# PadR family transcriptional regulator (Thalassobaculum): antibody Fv design rounds

Target, a PadR family transcriptional regulator: MSIQEILHEEWRIAILTSLKALPGSVGYEGLLQKLVASYHHYYLTRDEMQSELRWLRDAGLVRLHDNVTPSRITYTATLSDKGLAVAEGRLRAAGVRLPGE

Starting design, heavy chain (HC) and light chain (LC), each numbered sequentially: VH: QVQLVQSGAEVKKPGASVKVSCKASGYTSSNNMFHWVRQAPGQGLEWMGTIIDKRNLTNYAQKFQGRVSMTRDTSTSTVYMELSSLRYEDTAVYYCARKELILVVIPGGYVDELTMYWGQGTLVTVSS VL: QSVLTQPASVSGSPGQSITISCTGTSSDVGDFDSISWYQQHPGKAPKLMIYEVDERPSGVSSRFSGSKSGNTASLTISGLQAEDEADYYCFSSASTLKLVFGGGTKLTVL

Here is the predicted structure of the unmutated complex.
Amino acid sequence: MSIQEILHEEWRIAILTSLKALPGSVGYEGLLQKLVASYHHYYLTRDEMQSELRWLRDAGLVRLHDNVTPSRITYTATLSDKGLAVAEGRLRAAGVRLPGE
Amino acid sequence: QVQLVQSGAEVKKPGASVKVSCKASGYTSSNNMFHWVRQAPGQGLEWMGTIIDKRNLTNYAQKFQGRVSMTRDTSTSTVYMELSSLRYEDTAVYYCARKELILVVIPGGYVDELTMYWGQGTLVTVSS
Amino acid sequence: QSVLTQPASVSGSPGQSITISCTGTSSDVGDFDSISWYQQHPGKAPKLMIYEVDERPSGVSSRFSGSKSGNTASLTISGLQAEDEADYYCFSSASTLKLVFGGGTKLTVL
């Protein structure tokens, strides 16, 4: 397992954990960026966060709402039932680290 | 208040190794990501590698792969950079650095502050 | 060699505005908001002035601003003062795993 694969797994569980902590398990990408940096110490760029959110959507762990502006698209993520189970360690997902490790 | 305090200046001969320490103080956090950056006299800043917060995972710049080792002692809040097979061009000031984001939730939103903490630098001179 | 290209020097008079450019590839600059700017006075450690292209840390004067167009990021310093004379480095963290610095620009205040 490469260091890049390990980091992606760490980022993904940090995102899911941060999202679970938010009201309704709904979070804007910018706030998720700050939560992951502040509580998990991973400083994802905006592009890295968006890439991970798309990965999580494709894996069925979050739903994404596109916030379209004239200059760019941003995401608001909602934790799915499967995503919640993974964040709580009740379900293992390939590409995501176990929580609390 | 966070401080990064590095070990003192060193003079080494070509072919030797040097190990620079960087001790974090004022922290209560258990883990943080640290970067090592160097600056040769009259030159720009050069990234050497990063210690990733968990399990002492490291990522080294290709230029230093095979000559650099970065380690962490969480019990003393100290990180280390060791550079072996020293050459004259390795003469530089070596810095440890880390980011800190402080996030405070307030009614109606949040405030945050990004700070980059740098060690004071460690001069390593390679000469015969 | 540097992945990010900066002019070697720029100069301006007190009170003027100057702009320092930082040009790289689309993967380092154009596609990402990962550009930061550092100020370094002689014998001192670098100080973060701008991050994520245009964000200012607390304690940094509003005279410093950042922008990006295409593959070029820019640092603008308005109302030049003598203490702004320093070296300025752009830097990209296209991923958490590595950092890329520009070669630096020496700013002289005449």

Every structure and every effect on binding described here was computed by a structure prediction model; none was measured in a laboratory.

## CDR-H2 and CDR-L1: the charged contacts

Round 1 made a single swap in CDR-H2, HC R55Y. In the starting design, which served as the first parent sequence, R55 formed a salt bridge with the target's E10, though it also sat near the like-charged R97. Summary for HC R55Y: a large predicted setback. The model could not place the variant with confidence, so Y55 has no contacts to read. The likely reason is that tyrosine carries no positive charge to answer E10. The parent sequence stayed as it was.

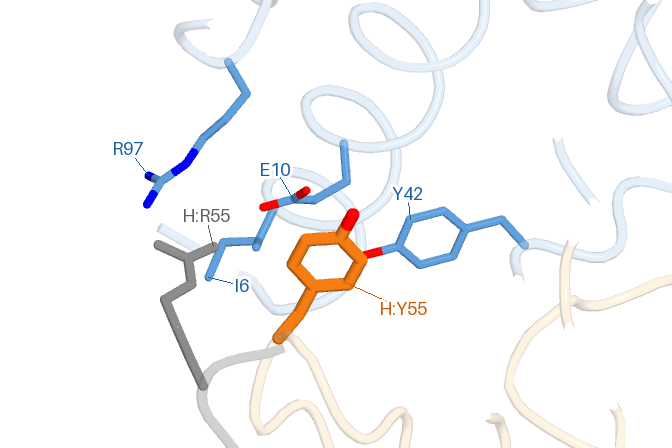
HC R55Y laid onto the earlier design's pose, with the old side chain in gray, the new one in orange and the target's I6, E10, Y42 and R97 in blue. In every panel, a dashed line is a polar contact in that particular model; a bond that most other predictions lack is treated as absent in the text.

Round 2 moved to CDR-L1 with LC D33G. D33 had packed against the target's R46 and formed salt bridges with both R46 and R72. Bottom line on LC D33G: much poorer predicted binding. Again no reliable pose came back. Glycine has no side chain to offer the two arginines, and the loss of that negative charge probably explains the drop. D33 was kept.

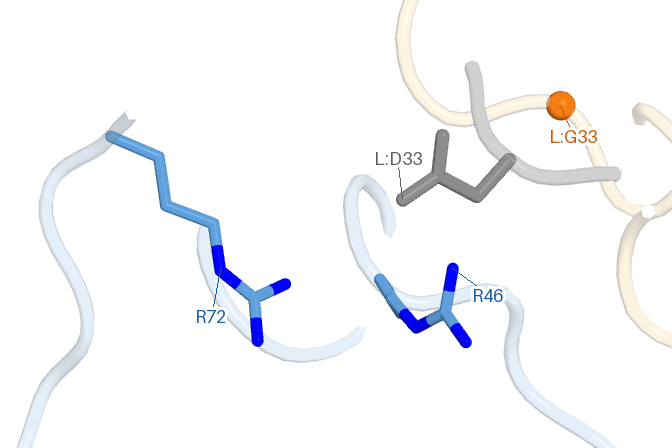
LC D33G beside the target's R46 and R72.

## CDR-H3 and its neighbors: K34, Y43 and H41

Round 3 combined four swaps: HC I52W, HC L101E, HC D112F and LC S34N. I52 had packed on the target's I3 and L7, and S34 on T45. L101 lay against K34, A37 and Y43, with a backbone hydrogen bond to Y43, while D112 packed on K34 and formed a salt bridge with it. HC I52W/L101E/D112F with LC S34N: a worse binder, by the model's estimate. The interface could not be resolved well enough to list new contacts. The set put a charge at a greasy position and removed one from a salt bridge, and either could have hurt, but the round cannot separate them. None of the four was carried forward.

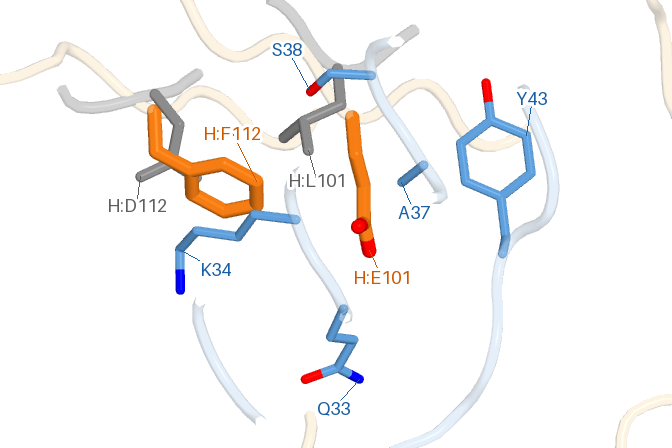
HC L101E and HC D112F near the target's Q33, K34, A37, S38 and Y43.

Round 4 paired HC N32H with HC D112F. N32, in CDR-H1, had only grazed the target's H41, while D112 held its salt bridge to K34. Applied to the parent sequence, HC N32H/D112F strongly disfavored binding in the prediction. The variant had no trustworthy pose. Losing the charge partner of K34 is a plausible cause, although the pair alone does not prove it. The parent sequence did not change.

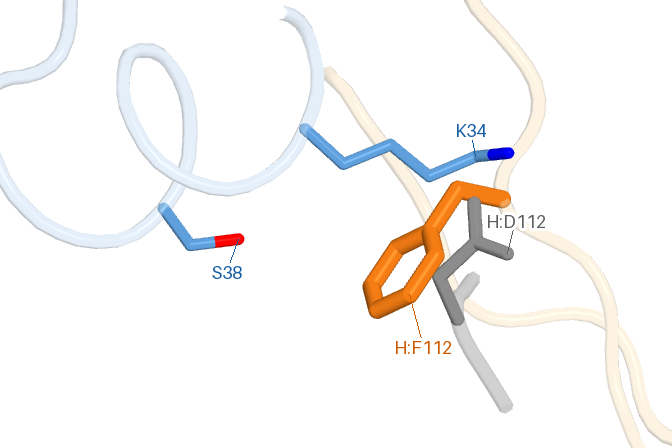
HC D112F beside the target's K34 and S38.

Round 5 tried HC S29A, N31T, K54N and L103Y together. S29 and N31 had made only slight contact with the target's H41. K54 had formed a salt bridge with E10, and L103 had packed on K34, L35 and S38. Think of HC S29A/N31T/K54N/L103Y as a steep predicted downgrade to binding. No dependable contacts could be assigned to the new residues. K54N removed a positive charge facing E10, which may have contributed, but L103Y changed a busier packing site in the same round. All four swaps were dropped.

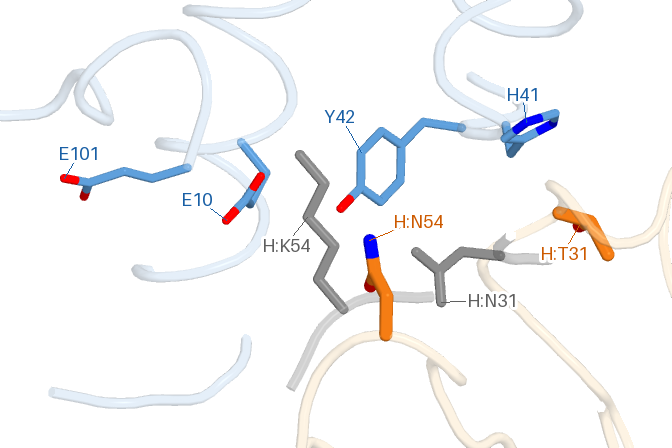
HC K54N and HC N31T laid onto the earlier design's pose, with the target's E10, H41, Y42 and E101.

## CDR-L2, CDR-H2 and the K34 salt bridge

Round 6 joined HC E100D, in CDR-H3, to LC E55K, in CDR-L2. E100 had just reached the target's Y43, and E55 had formed a salt bridge with R46. Summary for HC E100D with LC E55K: a predicted improvement. D100 still only brushed Y43, and K55 came near the like-charged K34. Elsewhere, LC E52 exchanged its salt bridge with R46 for one with K34, LC T96 gained a hydrogen bond to E48, and LC F32 lost its packing on D47. The contacts do not clearly explain the gain, and neither swap can be credited alone. Both joined the parent sequence.

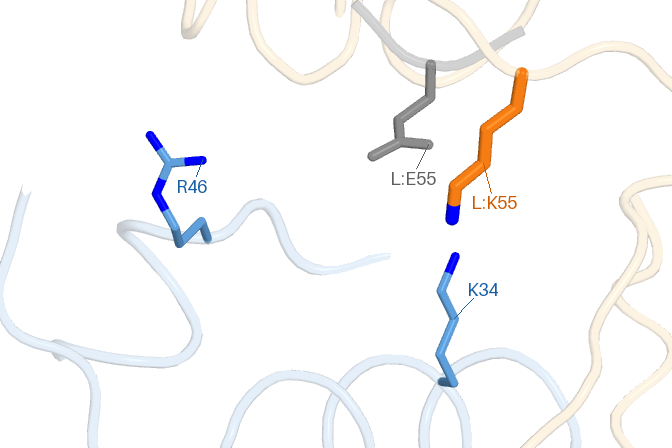
LC E55K near the target's K34 and R46.

Round 7 tested HC S29Q with HC R55E. S29 had barely met the target's H41. In the new parent sequence, R55 packed on E10 and R97, formed a salt bridge with E10 and used its side chain to hydrogen-bond the backbone of E101. Bottom line on HC S29Q/R55E: far poorer binding, as modelled. Neither new residue held a steady contact with the target, although LC F32 regained its packing on D47. Glutamate has the same charge as E10, so repulsion probably replaced attraction there. R55 and S29 both stayed.

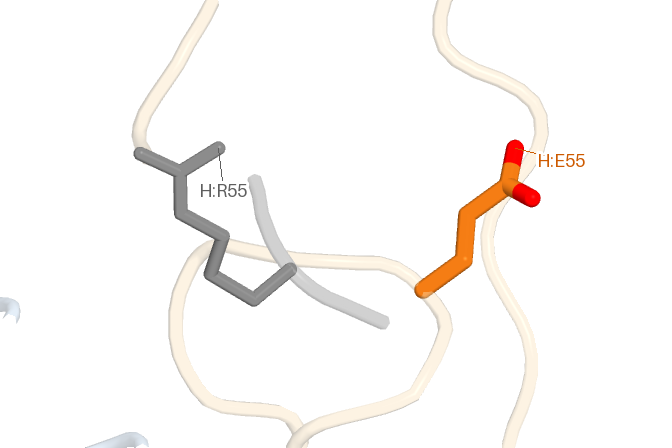
HC R55E, with the old binder laid onto the new pose; no target residue is close enough to be drawn.

Round 8 swapped two charged residues for small ones, HC R55G and HC D112S. R55 had the E10 and E101 contacts just described, and D112 still packed on and paired with the target's K34. HC R55G/D112S: a much worse binder in the prediction. The model settled on no clear arrangement. Both replacements are uncharged, so two salt bridges lost a partner at once, a likely reason for the fall. The round does not show how much each loss mattered, and the parent sequence was retained.

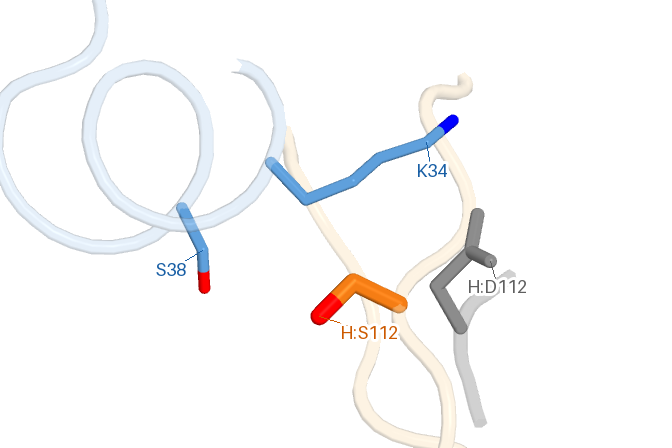
HC D112S laid onto the earlier design's pose, beside the target's K34 and S38.

## CDR-H1, CDR-L3 and the K34 salt bridge

Round 9 made HC N32H on its own. N32 now packed on the target's H41. Applied to the parent sequence, HC N32H was predicted to favor binding. H32 kept the packing on H41, and LC L97 gained contact with Q4. An aromatic ring may simply suit H41 better than asparagine's amide. The swap was carried forward.

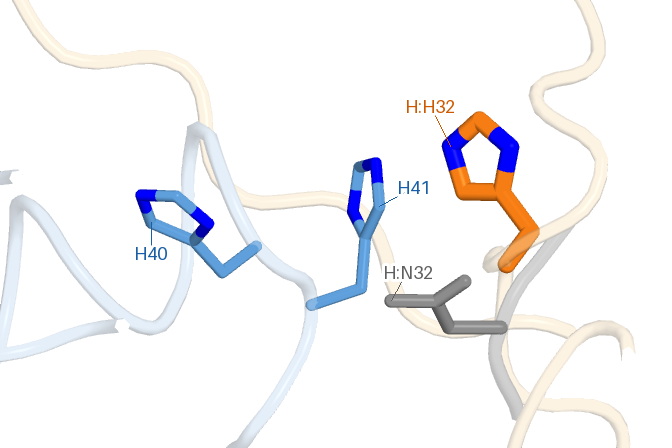
HC N32H beside the target's H40 and H41.

Round 10 turned to CDR-L3 with LC S93I. S93 had made only marginal contact with the target's T45. Think of LC S93I as a neutral edit for binding, so far as the model can tell. I93 found no lasting contact of its own. The position appears to sit at the edge of the interface, where a larger greasy side chain has little to pack against. Serine was kept.

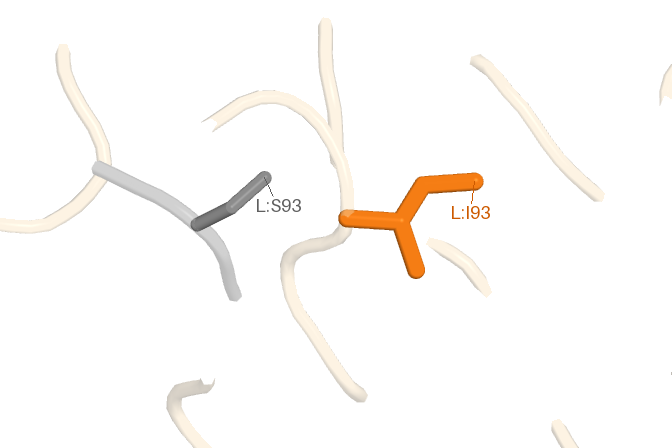
LC S93I, with the old binder laid onto the new pose; no target residue is close enough to be drawn.

Round 11 tested HC D112F alone. D112 packed on the target's K34 and formed a salt bridge with it. Summary for HC D112F: a large expected setback. No confident placement emerged for F112. With nothing else altered, the result points to the lost negative charge opposite K34, and it makes the same swap a plausible contributor to the falls in rounds 3 and 4. Aspartate remained in the parent sequence.

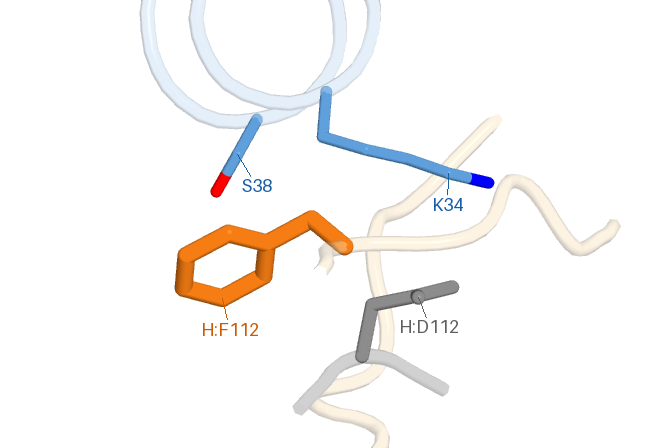
HC D112F laid onto the earlier design's pose, with the target's K34 and S38.

## CDR-L3 together with the heavy-chain loops

Round 12 combined HC L101G with LC S93A, T96A and L97Y. L101 packed on the target's K34, A37, S38 and Y43, with backbone hydrogen bonds to S38 and Y43. S93 grazed T45. T96 packed on W11 and hydrogen-bonded E48 and the backbone of Y43, while L97 packed on I3, Q4 and L7. Bottom line on HC L101G with LC S93A/T96A/L97Y: much poorer computed binding. The pose was too uncertain to describe. Glycine gives up leucine's greasy surface and alanine cannot make threonine's side-chain hydrogen bonds, so several losses may have added up. None of the four was kept.

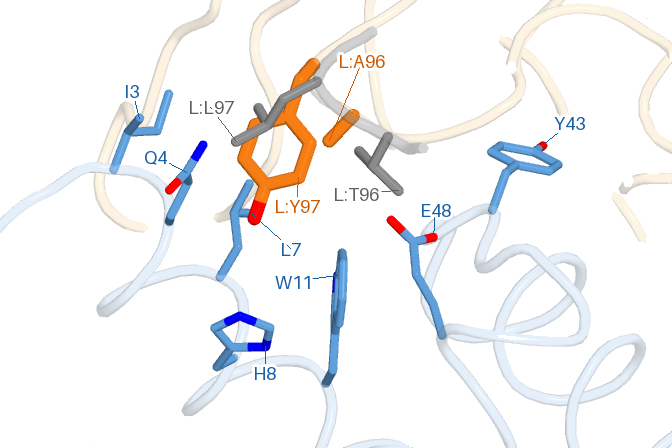
LC L97Y and LC T96A near the target's I3, Q4, L7, H8, W11, Y43 and E48.

Round 13 brought HC M33F, N56G and K99E together with LC L97I. M33 lightly touched the target's H41, and N56 had no steady contact. K99 packed on Y43 and made a backbone hydrogen bond to it, while L97 packed on I3, Q4 and L7. HC M33F/N56G/K99E with LC L97I: a far worse binder, the model predicted. It offered no pose firm enough to interpret. K99E reversed a charge beside Y43, but nothing here isolates that swap from the other three, so the cause stays open. The parent sequence was unchanged.

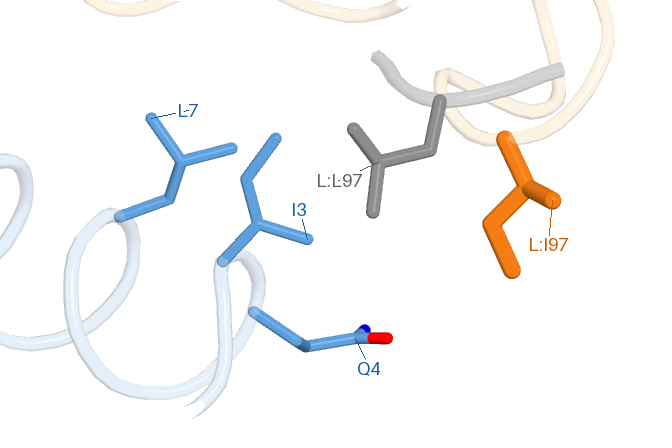
LC L97I laid onto the earlier design's pose, with the target's I3, Q4 and L7.

## CDR-H2 and the Y43 side of CDR-H3

Round 14 made HC T58F. T58 had only skimmed the target's I3. Applied to the parent sequence, HC T58F was predicted to disfavor binding. F58 touched I3 no more firmly than threonine had. Meanwhile HC I52 lost packing on Y42, HC L57 on L7 and HC Y110 on G30. The bulkier ring may have disturbed its neighbors without earning a contact in return. Threonine was retained.

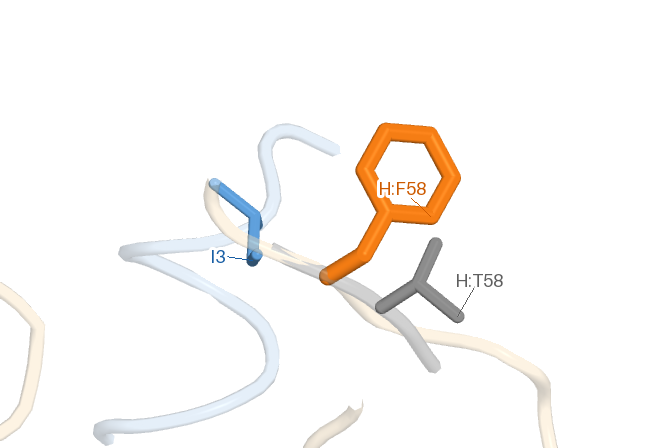
HC T58F beside the target's I3.

Round 15 tried HC D53M. D53 hydrogen-bonded the target's Y42 but sat near E10, which has the same charge. Think of HC D53M as a neutral edit for binding, on the model's reckoning. M53 held no steady contact, HC I52 and HC L57 lost packing on L7, and LC L97 lost packing on Q4. Relief from the repulsion near E10 may have offset those losses. The swap was not adopted.

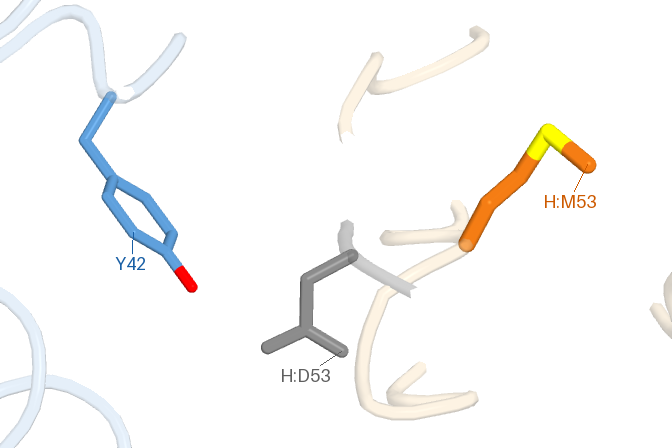
HC D53M beside the target's Y42.

Round 16 combined HC N31K, K99L and L103V with LC D28E. N31 packed on the target's H41, and K99 on Y43 with a backbone hydrogen bond. L103 packed on K34, L35 and S38, while D28 had no steady contact. Summary for HC N31K/K99L/L103V with LC D28E: a predicted improvement. K31 and L99 kept their predecessors' contacts, V103 kept K34 and L35 but not S38, and E28 still touched nothing steadily. HC V105 gained packing on L31, and HC Y110 on Y28. That extra greasy contact may have helped, but no single swap can be credited. All four entered the parent sequence.

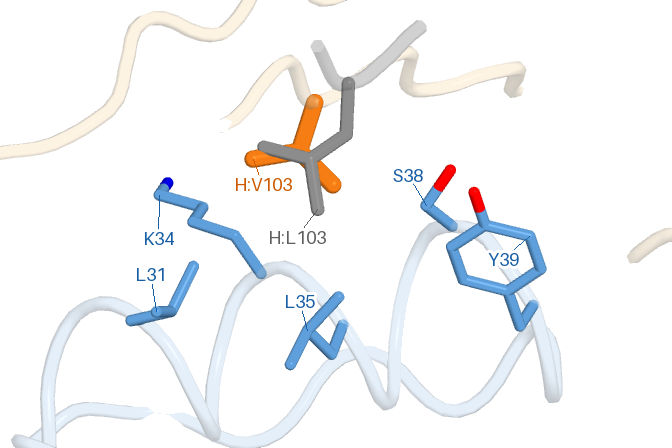
HC L103V near the target's L31, K34, L35, S38 and Y39.

## The final complex

The parent sequence after round 16 was the best design overall, with predicted binding far better than the start. It carries HC N31K, N32H, K99L, E100D and L103V, and LC D28E and E55K.

Final design, HC and LC: VH: QVQLVQSGAEVKKPGASVKVSCKASGYTSSKHMFHWVRQAPGQGLEWMGTIIDKRNLTNYAQKFQGRVSMTRDTSTSTVYMELSSLRYEDTAVYYCARLDLIVVVIPGGYVDELTMYWGQGTLVTVSS VL: QSVLTQPASVSGSPGQSITISCTGTSSEVGDFDSISWYQQHPGKAPKLMIYEVDKRPSGVSSRFSGSKSGNTASLTISGLQAEDEADYYCFSSASTLKLVFGGGTKLTVL

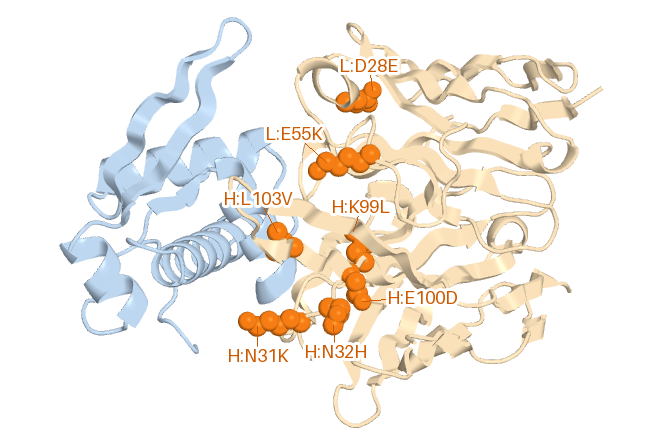
The whole final complex, with the target in pale blue, the binder in pale orange and the side chains that differ from the start as orange spheres.

## What this target wants from a binder

The predictions favor charge matching first. A positive side chain at HC 55 suits the target's E10: tyrosine alone did badly there, as did glutamate and glycine in paired rounds. A negative side chain at HC 112 suits K34, and phenylalanine failed there even on its own. A negative side chain at LC 33 suits R46, and glycine was a poor substitute.

Between those charges, the model favors greasy side chains. HC I52 and L57 and LC L97 cover the surface around I3 and L7, while HC L101, V103, V105 and Y110 cover the stretch from Y28 to Y43. Charge or glycine at HC 101 is best avoided, though both were tested only in combinations. LC T96 looks worth keeping for its hydrogen bonds to E48 and Y43, with the same caveat.

An aromatic histidine at HC 32 is favored against H41. At HC 99, leucine came with a gain and glutamate with a loss, both in mixed rounds. Lysine at LC 55 also arrived with a partner, so its own value is unsettled. Bulk at HC 58 is disfavored, while HC 53 and LC 93 tolerated the single swaps tried and seem less promising places to seek large gains.